Interviewer: What surface does this minibinder cover?

Designer: It covers a helical patch and the neighbouring strands and loops of a PadR N-terminal domain-containing transcription regulator from the Terrabacteria group. The surface mixes tyrosines, small polar residues and charged side chains. All structures and binding outcomes here are computed, not measured.

Interviewer: The target sequence is: MDAQMKRGFLEICVLASLRGGDSYGYQIVKDVPDVLGLTESTLYPLLKRLEKADCLTAYSVEHNGRLRKYYRLTQEGARRIEEFLAEQADILSIYDFVKRGASQ

The starting binder, 94 residues long, is: GLEKSPEPEKKFIEVFNELDESDKQQVKGLVEEAREKGMSKEEVVEEIKEDEDVRMLFYYMMKAAYGTDEKKLFEEFADFALDVLQKEGIVKLN

Predicted complex (target, then binder):
Amino acid sequence: MDAQMKRGFLEICVLASLRGGDSYGYQIVKDVPDVLGLTESTLYPLLKRLEKADCLTAYSVEHNGRLRKYYRLTQEGARRIEEFLAEQADILSIYDFVKRGASQ
Amino acid sequence: GLEKSPEPEKKFIEVFNELDESDKQQVKGLVEEAREKGMSKEEVVEEIKEDEDVRMLFYYMMKAAYGTDEKKLFEEFADFALDVLQKEGIVKLN
């Protein structure tokens, strides 16, 4: 699946991966659905775009004598998730109609 | 999609220089610590693989410069990427 076509989904899924608590780069890649094709090599620019948009913040914690960077969802990031969910509710309703019709 | 830069070494350094300062310092700090421990370049590559933040940065920079998939990037290009950083005076290797 083309990651460029899915950038909007990728950004929202990255933000959603932070709803349960702060996370770090490798964990975010593991948490985002595989179908979106997120990799460690494509994650950094997404994180920087979201940080610049104030949808997440970054901070560092010492881990085994080295810093590990963590990401935290902001109020703006949470608002973006809710806007996305509201927009996609119509799409899911259409999907559910098609799915029910195919089963009849 | 990513395509290979016609001058991958220059692109790699360009991308490195555009990183946030904290990210640059994580790369430099890892390599400097490894050098102080007497690690070879091959050992530094393994240290990078173990550090999740620096690994992500190398994957990003190598993909932008060399245009190959993530797994292949470390197997084929990581020691070359370290040479480029050393040539530019960004890091020091043993």

What happens when the binder takes Gln26→Met and Lys63→Gly together?

Designer: Predicted binding is essentially unchanged, so the start remains our baseline, the best design so far. In binder helix 2, Gln26 hydrogen-bonds to the backbone of target Leu67, whereas methionine rests against target Lys69. In helix 4, glycine gives up Lys63's contact with target Ser41 and Thr42. The changes may each matter little, or they may cancel.

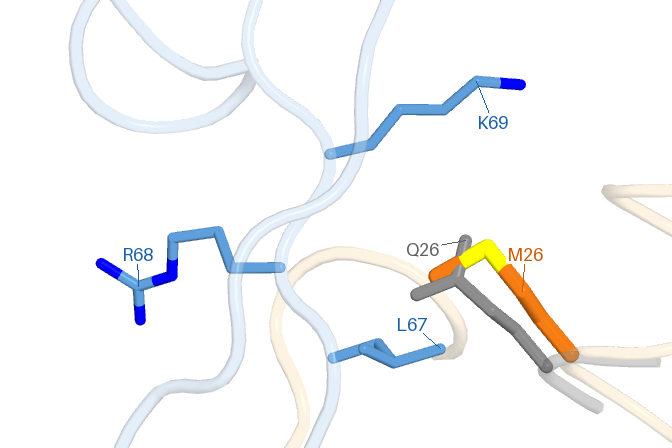
Binder Gln26→Met, with the old side chain gray, the new one orange, and target Leu67, Arg68 and Lys69 blue. In every panel, a dashed line is a polar contact in that particular model; only those that persist from model to model count as bonds in the text.

Interviewer: What about Gln26→Trp alone?

Designer: Computed binding goes down, and glutamine stays. Tryptophan lies along target Leu67, Arg68 and Lys69 but loses the backbone hydrogen bond. Touching more of the target does not necessarily make a better fit.

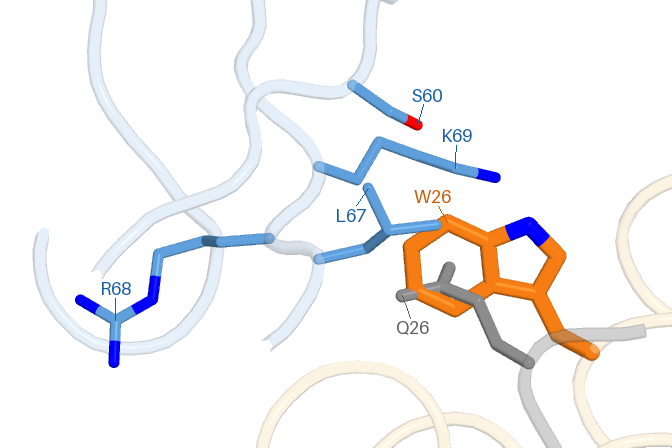
Binder Gln26→Trp beside target Leu67, Arg68 and Lys69.

Interviewer: And Tyr59→Arg, in helix 4?

Designer: The predicted effect is positive, and this variant becomes the baseline. Tyrosine sits against target Glu40 and Ser41. Arginine keeps the Ser41 contact and forms a salt bridge with Glu40, so complementary charge is a likely reason. The binder's loop residue Asp69 also gains a hydrogen bond to target Ser41.

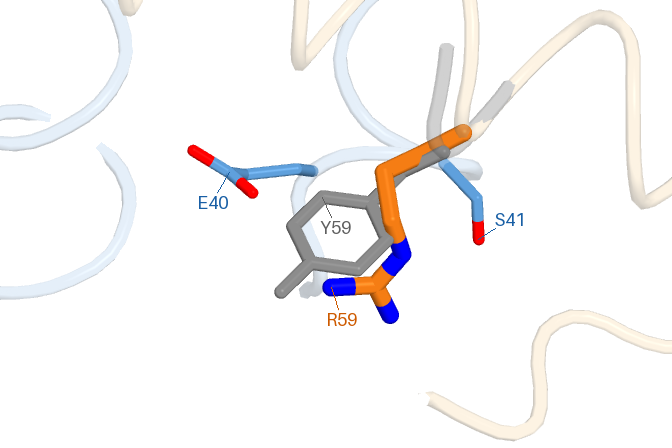
Binder Tyr59→Arg near target Glu40 and Ser41.

Interviewer: How does Arg59→Val compare?

Designer: Predicted binding is reduced, so Arg59 is retained. Valine still touches target Ser41, but this short, neutral side chain cannot pair with Glu40, and binder Asp69 lets go of target Ser41. New hydrogen bonds from binder Glu70 to target Thr39 and Ser41 apparently fail to compensate.

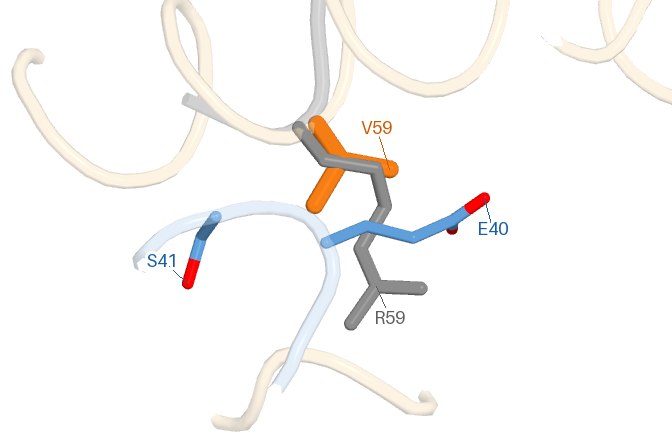
Binder Arg59→Val with target Glu40 and Ser41.

Interviewer: What does Gln26→Tyr do?

Designer: It is predicted to diminish binding and is set aside. In this baseline, Gln26 only grazes target Leu67 and Lys69, while tyrosine leans on Leu67 and hydrogen-bonds to its backbone. Those contacts don't explain the decline, although binder Met56 loses contact with target Tyr44. Together with tryptophan, this suggests that bulky rings suit the position poorly.

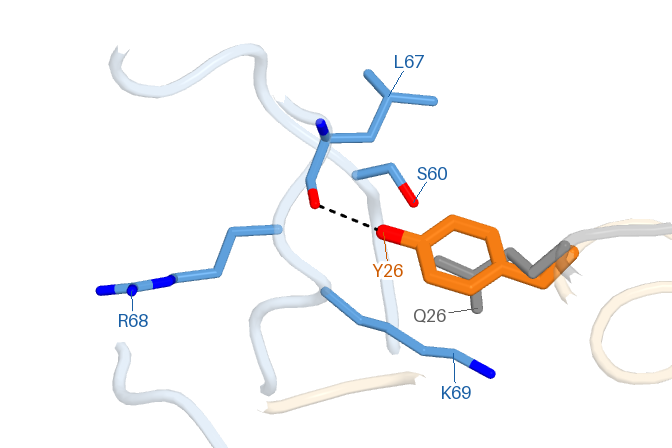
Binder Gln26→Tyr alongside target Leu67, Arg68 and Lys69.

Interviewer: What comes of Glu52→Asp, in helix 4?

Designer: Computed binding goes up, and Asp52 joins the baseline. Both acids touch target Tyr26 and form a salt bridge with target Arg68, so the contacts leave the gain unexplained. Aspartate is shorter by one methylene and may simply fit more comfortably.

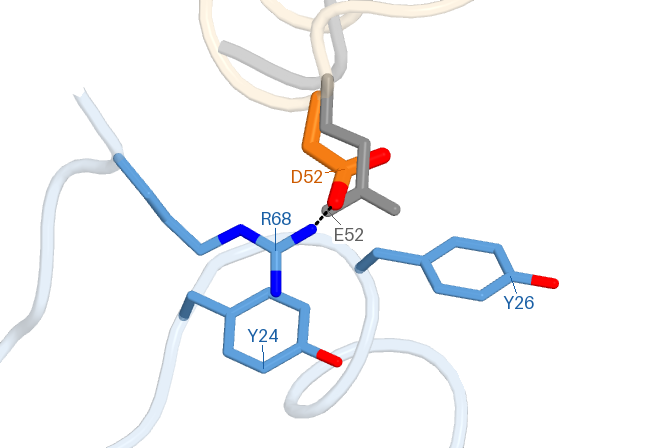
Binder Glu52→Asp near target Tyr24, Tyr26 and Arg68.

Interviewer: Suppose Asp53→Phe comes with Asp69→Gln.

Designer: Predicted binding is improved, and both changes carry forward. In helix 4, Asp53 contacts target Arg68 and Lys69, hydrogen-bonding to the latter's backbone. Phenylalanine instead sets its ring against target Tyr44 and Lys69. Gln69, longer than aspartate, hydrogen-bonds to target Thr39 as well as Ser41. Meanwhile, binder Asp52 trades its salt bridge for hydrogen bonds to the backbone of target Gly25 and Tyr26. This variant alone cannot divide the credit.

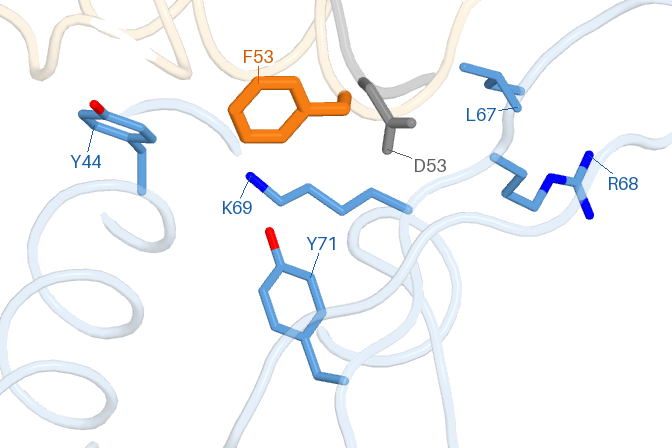
Binder Asp53→Phe among target Tyr44, Arg68, Lys69 and Tyr71.

Interviewer: And Phe53→Asp, with Gln69 left in place?

Designer: The predicted effect is negative, so Phe53 stays. Aspartate recovers its hydrogen bond to target Lys69 but loses Tyr44. Binder Asp52 also returns to target Arg68, abandoning its backbone hydrogen bonds. This isolates a contribution from phenylalanine, plausibly through both its own packing and the placement of its neighbour.

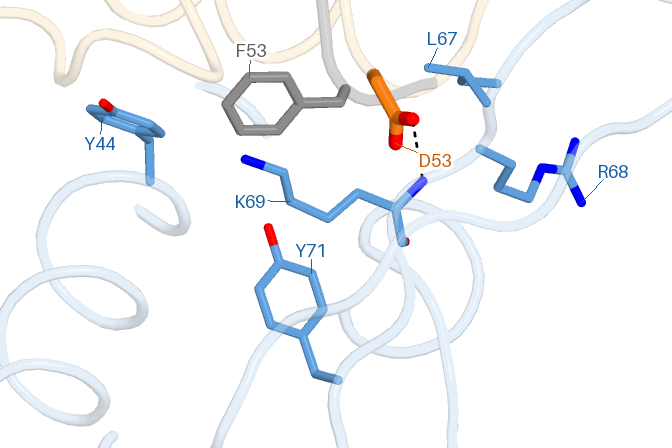
Binder Phe53→Asp with target Tyr44, Arg68, Lys69 and Tyr71.

Interviewer: How do Arg55→Lys and Tyr60→Leu fare together?

Designer: Computed binding goes down sharply, and neither is kept. Both sit in helix 4. Arg55 forms a salt bridge with target Glu40, which lysine scarcely reaches here. Tyr60 covers target Tyr44 and Pro45, whereas leucine meets only Tyr44. Binder Gln69 also loses its hydrogen bond to target Thr39. Either change, or both, could be responsible.

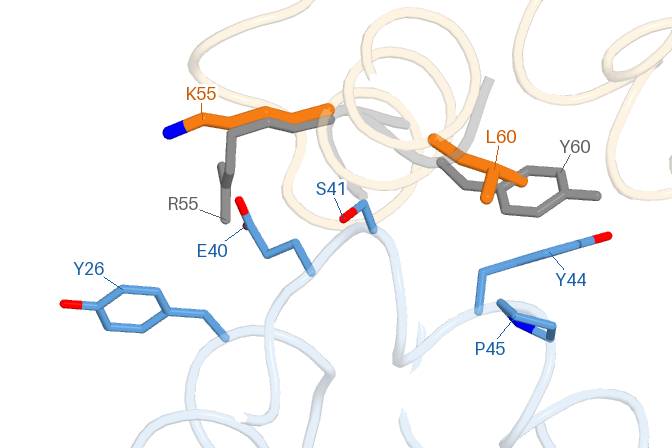
Binder Tyr60→Leu and Arg55→Lys near target Glu40, Ser41, Tyr44 and Pro45.

Interviewer: What is the result of Phe53→Met?

Designer: Predicted binding is greatly reduced, and the baseline stands. Methionine touches the same target residues, Tyr44 and Lys69, so its partners offer no explanation. My inference is that a flat, rigid ring fills this space better than a flexible chain, even a hydrophobic one.

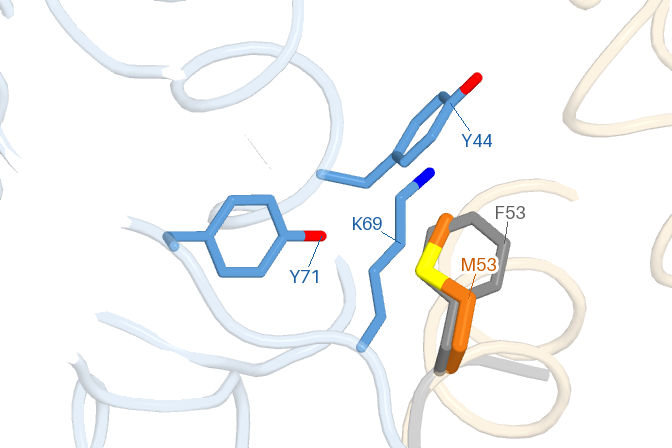
Binder Phe53→Met beside target Tyr44, Lys69 and Tyr71.

Interviewer: What about pairing Phe53→Gln with Arg55→Lys?

Designer: That pair is predicted to diminish binding substantially and is dropped. Glutamine keeps contact with target Lys69 and hydrogen-bonds to Tyr71, but leaves Tyr44. Binder Asp52 loses its backbone hydrogen bonds, and binder Asp23 its salt bridge with target Lys48. Lys55 does pair with target Glu40 this time. The missing ring is a reasonable suspect, though lysine may share the blame.

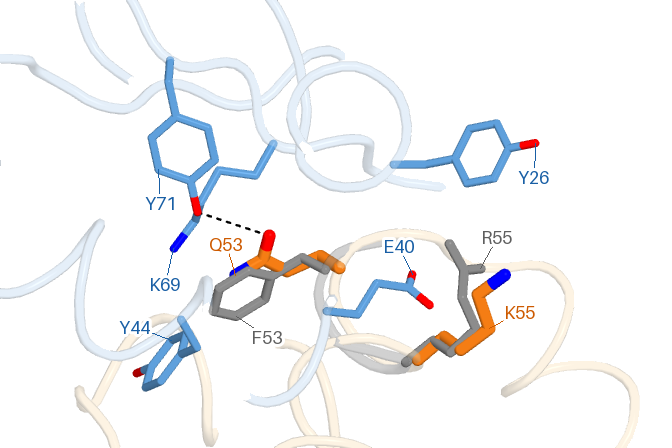
Binder Phe53→Gln and Arg55→Lys with target Glu40, Tyr44, Lys69 and Tyr71.

Interviewer: And Asp52→Lys with Gln69→Met?

Designer: The predicted effect is strongly negative, so neither carries forward. Lysine touches target Tyr26 without aspartate's hydrogen bonds to the Gly25 and Tyr26 backbone. Methionine touches target Ser41 without glutamine's hydrogen bonds to Thr39 and Ser41. Both replace directional polar interactions with simple contact, a likely cost that cannot be split between them.

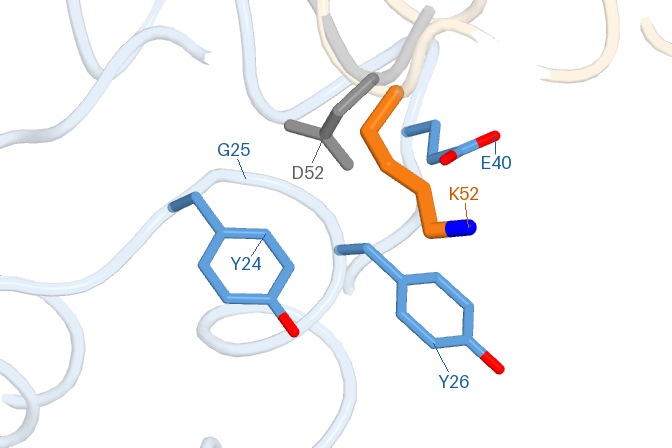
Binder Asp52→Lys near target Tyr24, Gly25, Tyr26 and Glu40.

Interviewer: What happens with Glu47→Arg, in helix 3?

Designer: Computed binding stays about level, and the baseline keeps glutamate. Its salt bridge with target Arg66 gives way to contact between like-charged arginines. Tolerance of a full charge reversal suggests that this bridge contributes little.

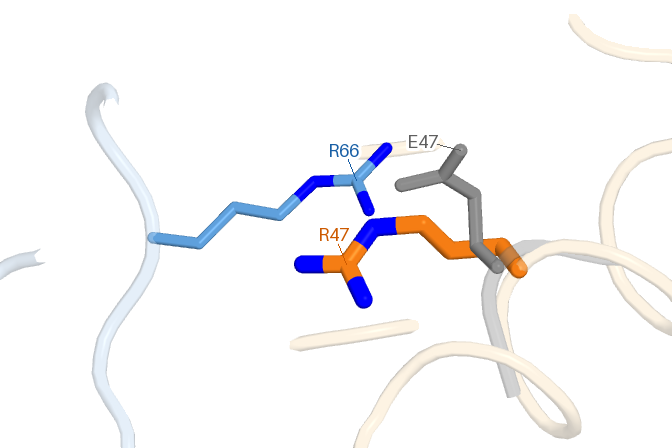
Binder Glu47→Arg next to target Arg66.

Interviewer: How about Asp52→Thr plus Tyr60→Ala?

Designer: Predicted binding is much reduced, leaving the baseline as it is. Threonine rests against target Tyr24 and Tyr26 but lacks aspartate's backbone hydrogen bonds. Alanine contacts target Ser41 and Tyr44 but has no ring to cover Pro45. Either loss could account for the drop.

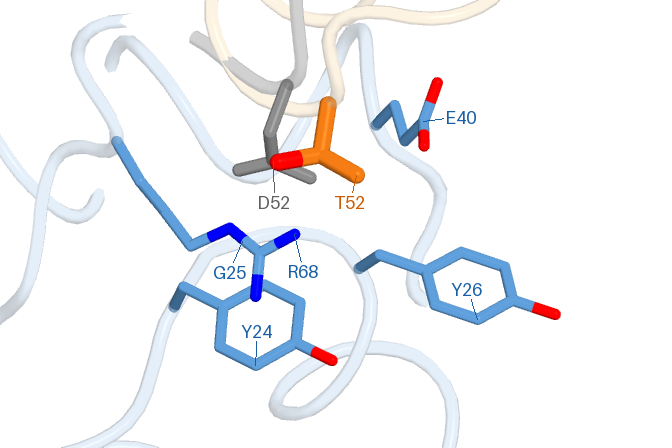
Binder Asp52→Thr beside target Tyr24, Gly25 and Tyr26.

Interviewer: What do Glu47→Asp and Arg55→Leu do together?

Designer: Computed binding goes down steeply, and both are discarded. Asp47 preserves the salt bridge with target Arg66. Leucine loses Arg55's bridge to target Glu40 and finds no lasting partner, while binder Gln69 loses its hydrogen bond to target Thr39. Since position 47 tolerates even arginine, removing Arg55 is the likelier cause, though it is not isolated.

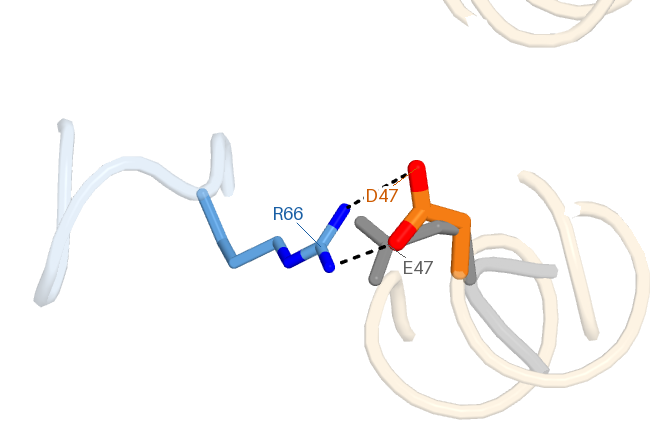
Binder Glu47→Asp with target Arg66.

Interviewer: And Asp23→Gln, in helix 2?

Designer: The predicted effect is heavily negative, so Asp23 remains. Aspartate lies against target Tyr44, hydrogen-bonds to it, and forms salt bridges with target Lys48 and Lys69. The glutamine variant cannot be placed reliably on the target, so its contacts are unknown. Losing the negative charge between those lysines is a plausible explanation.

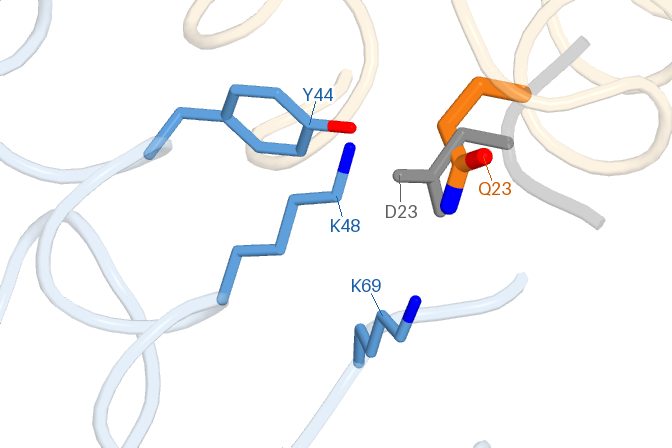
Binder Asp23→Gln near target Tyr44, Lys48 and Lys69.

Interviewer: Which design comes out best overall?

Designer: The one carrying Glu52→Asp, Asp53→Phe, Tyr59→Arg and Asp69→Gln. Together these are predicted to boost binding greatly over the start, and the interface is modelled with confidence.

Its sequence is: GLEKSPEPEKKFIEVFNELDESDKQQVKGLVEEAREKGMSKEEVVEEIKEDDFVRMLFRYMMKAAYGTQEKKLFEEFADFALDVLQKEGIVKLN

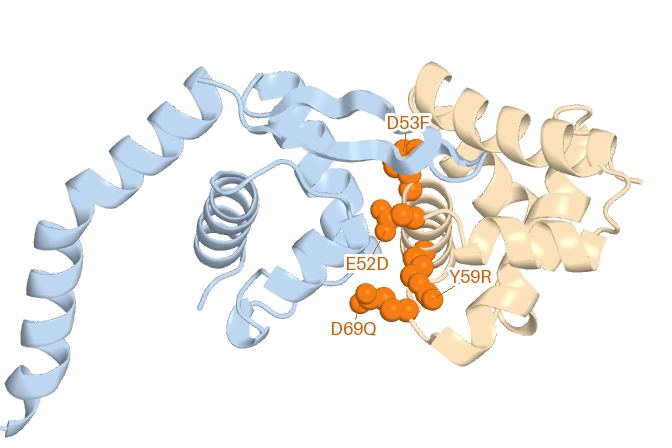
The whole final complex, with the target pale blue, the binder pale orange, and side chains that differ from the start as orange spheres.

Interviewer: So what does this target want from a binder?

Designer: The predictions favor packing around target Tyr44, supplied by binder Leu19, Phe53, Met56, Leu57 and Tyr60. The evidence is clearest at position 53, where phenylalanine outranks both aspartate and methionine.

Around that patch, they favor an acid at binder position 23, facing target Lys48 and Lys69, and arginine at binder position 59, facing target Glu40. Binder position 52 does best with the short aspartate, which in the final design reaches the backbone of target Gly25 and Tyr26. Binder Arg55, Tyr60 and the hydrogen-bonding Gln69 also look worth keeping, though their support comes from paired changes.

Binder position 47 appears tolerant. The predictions argue against bulky aromatics at position 26, removing the ring at 53, and neutralizing the charge at 23 or 59.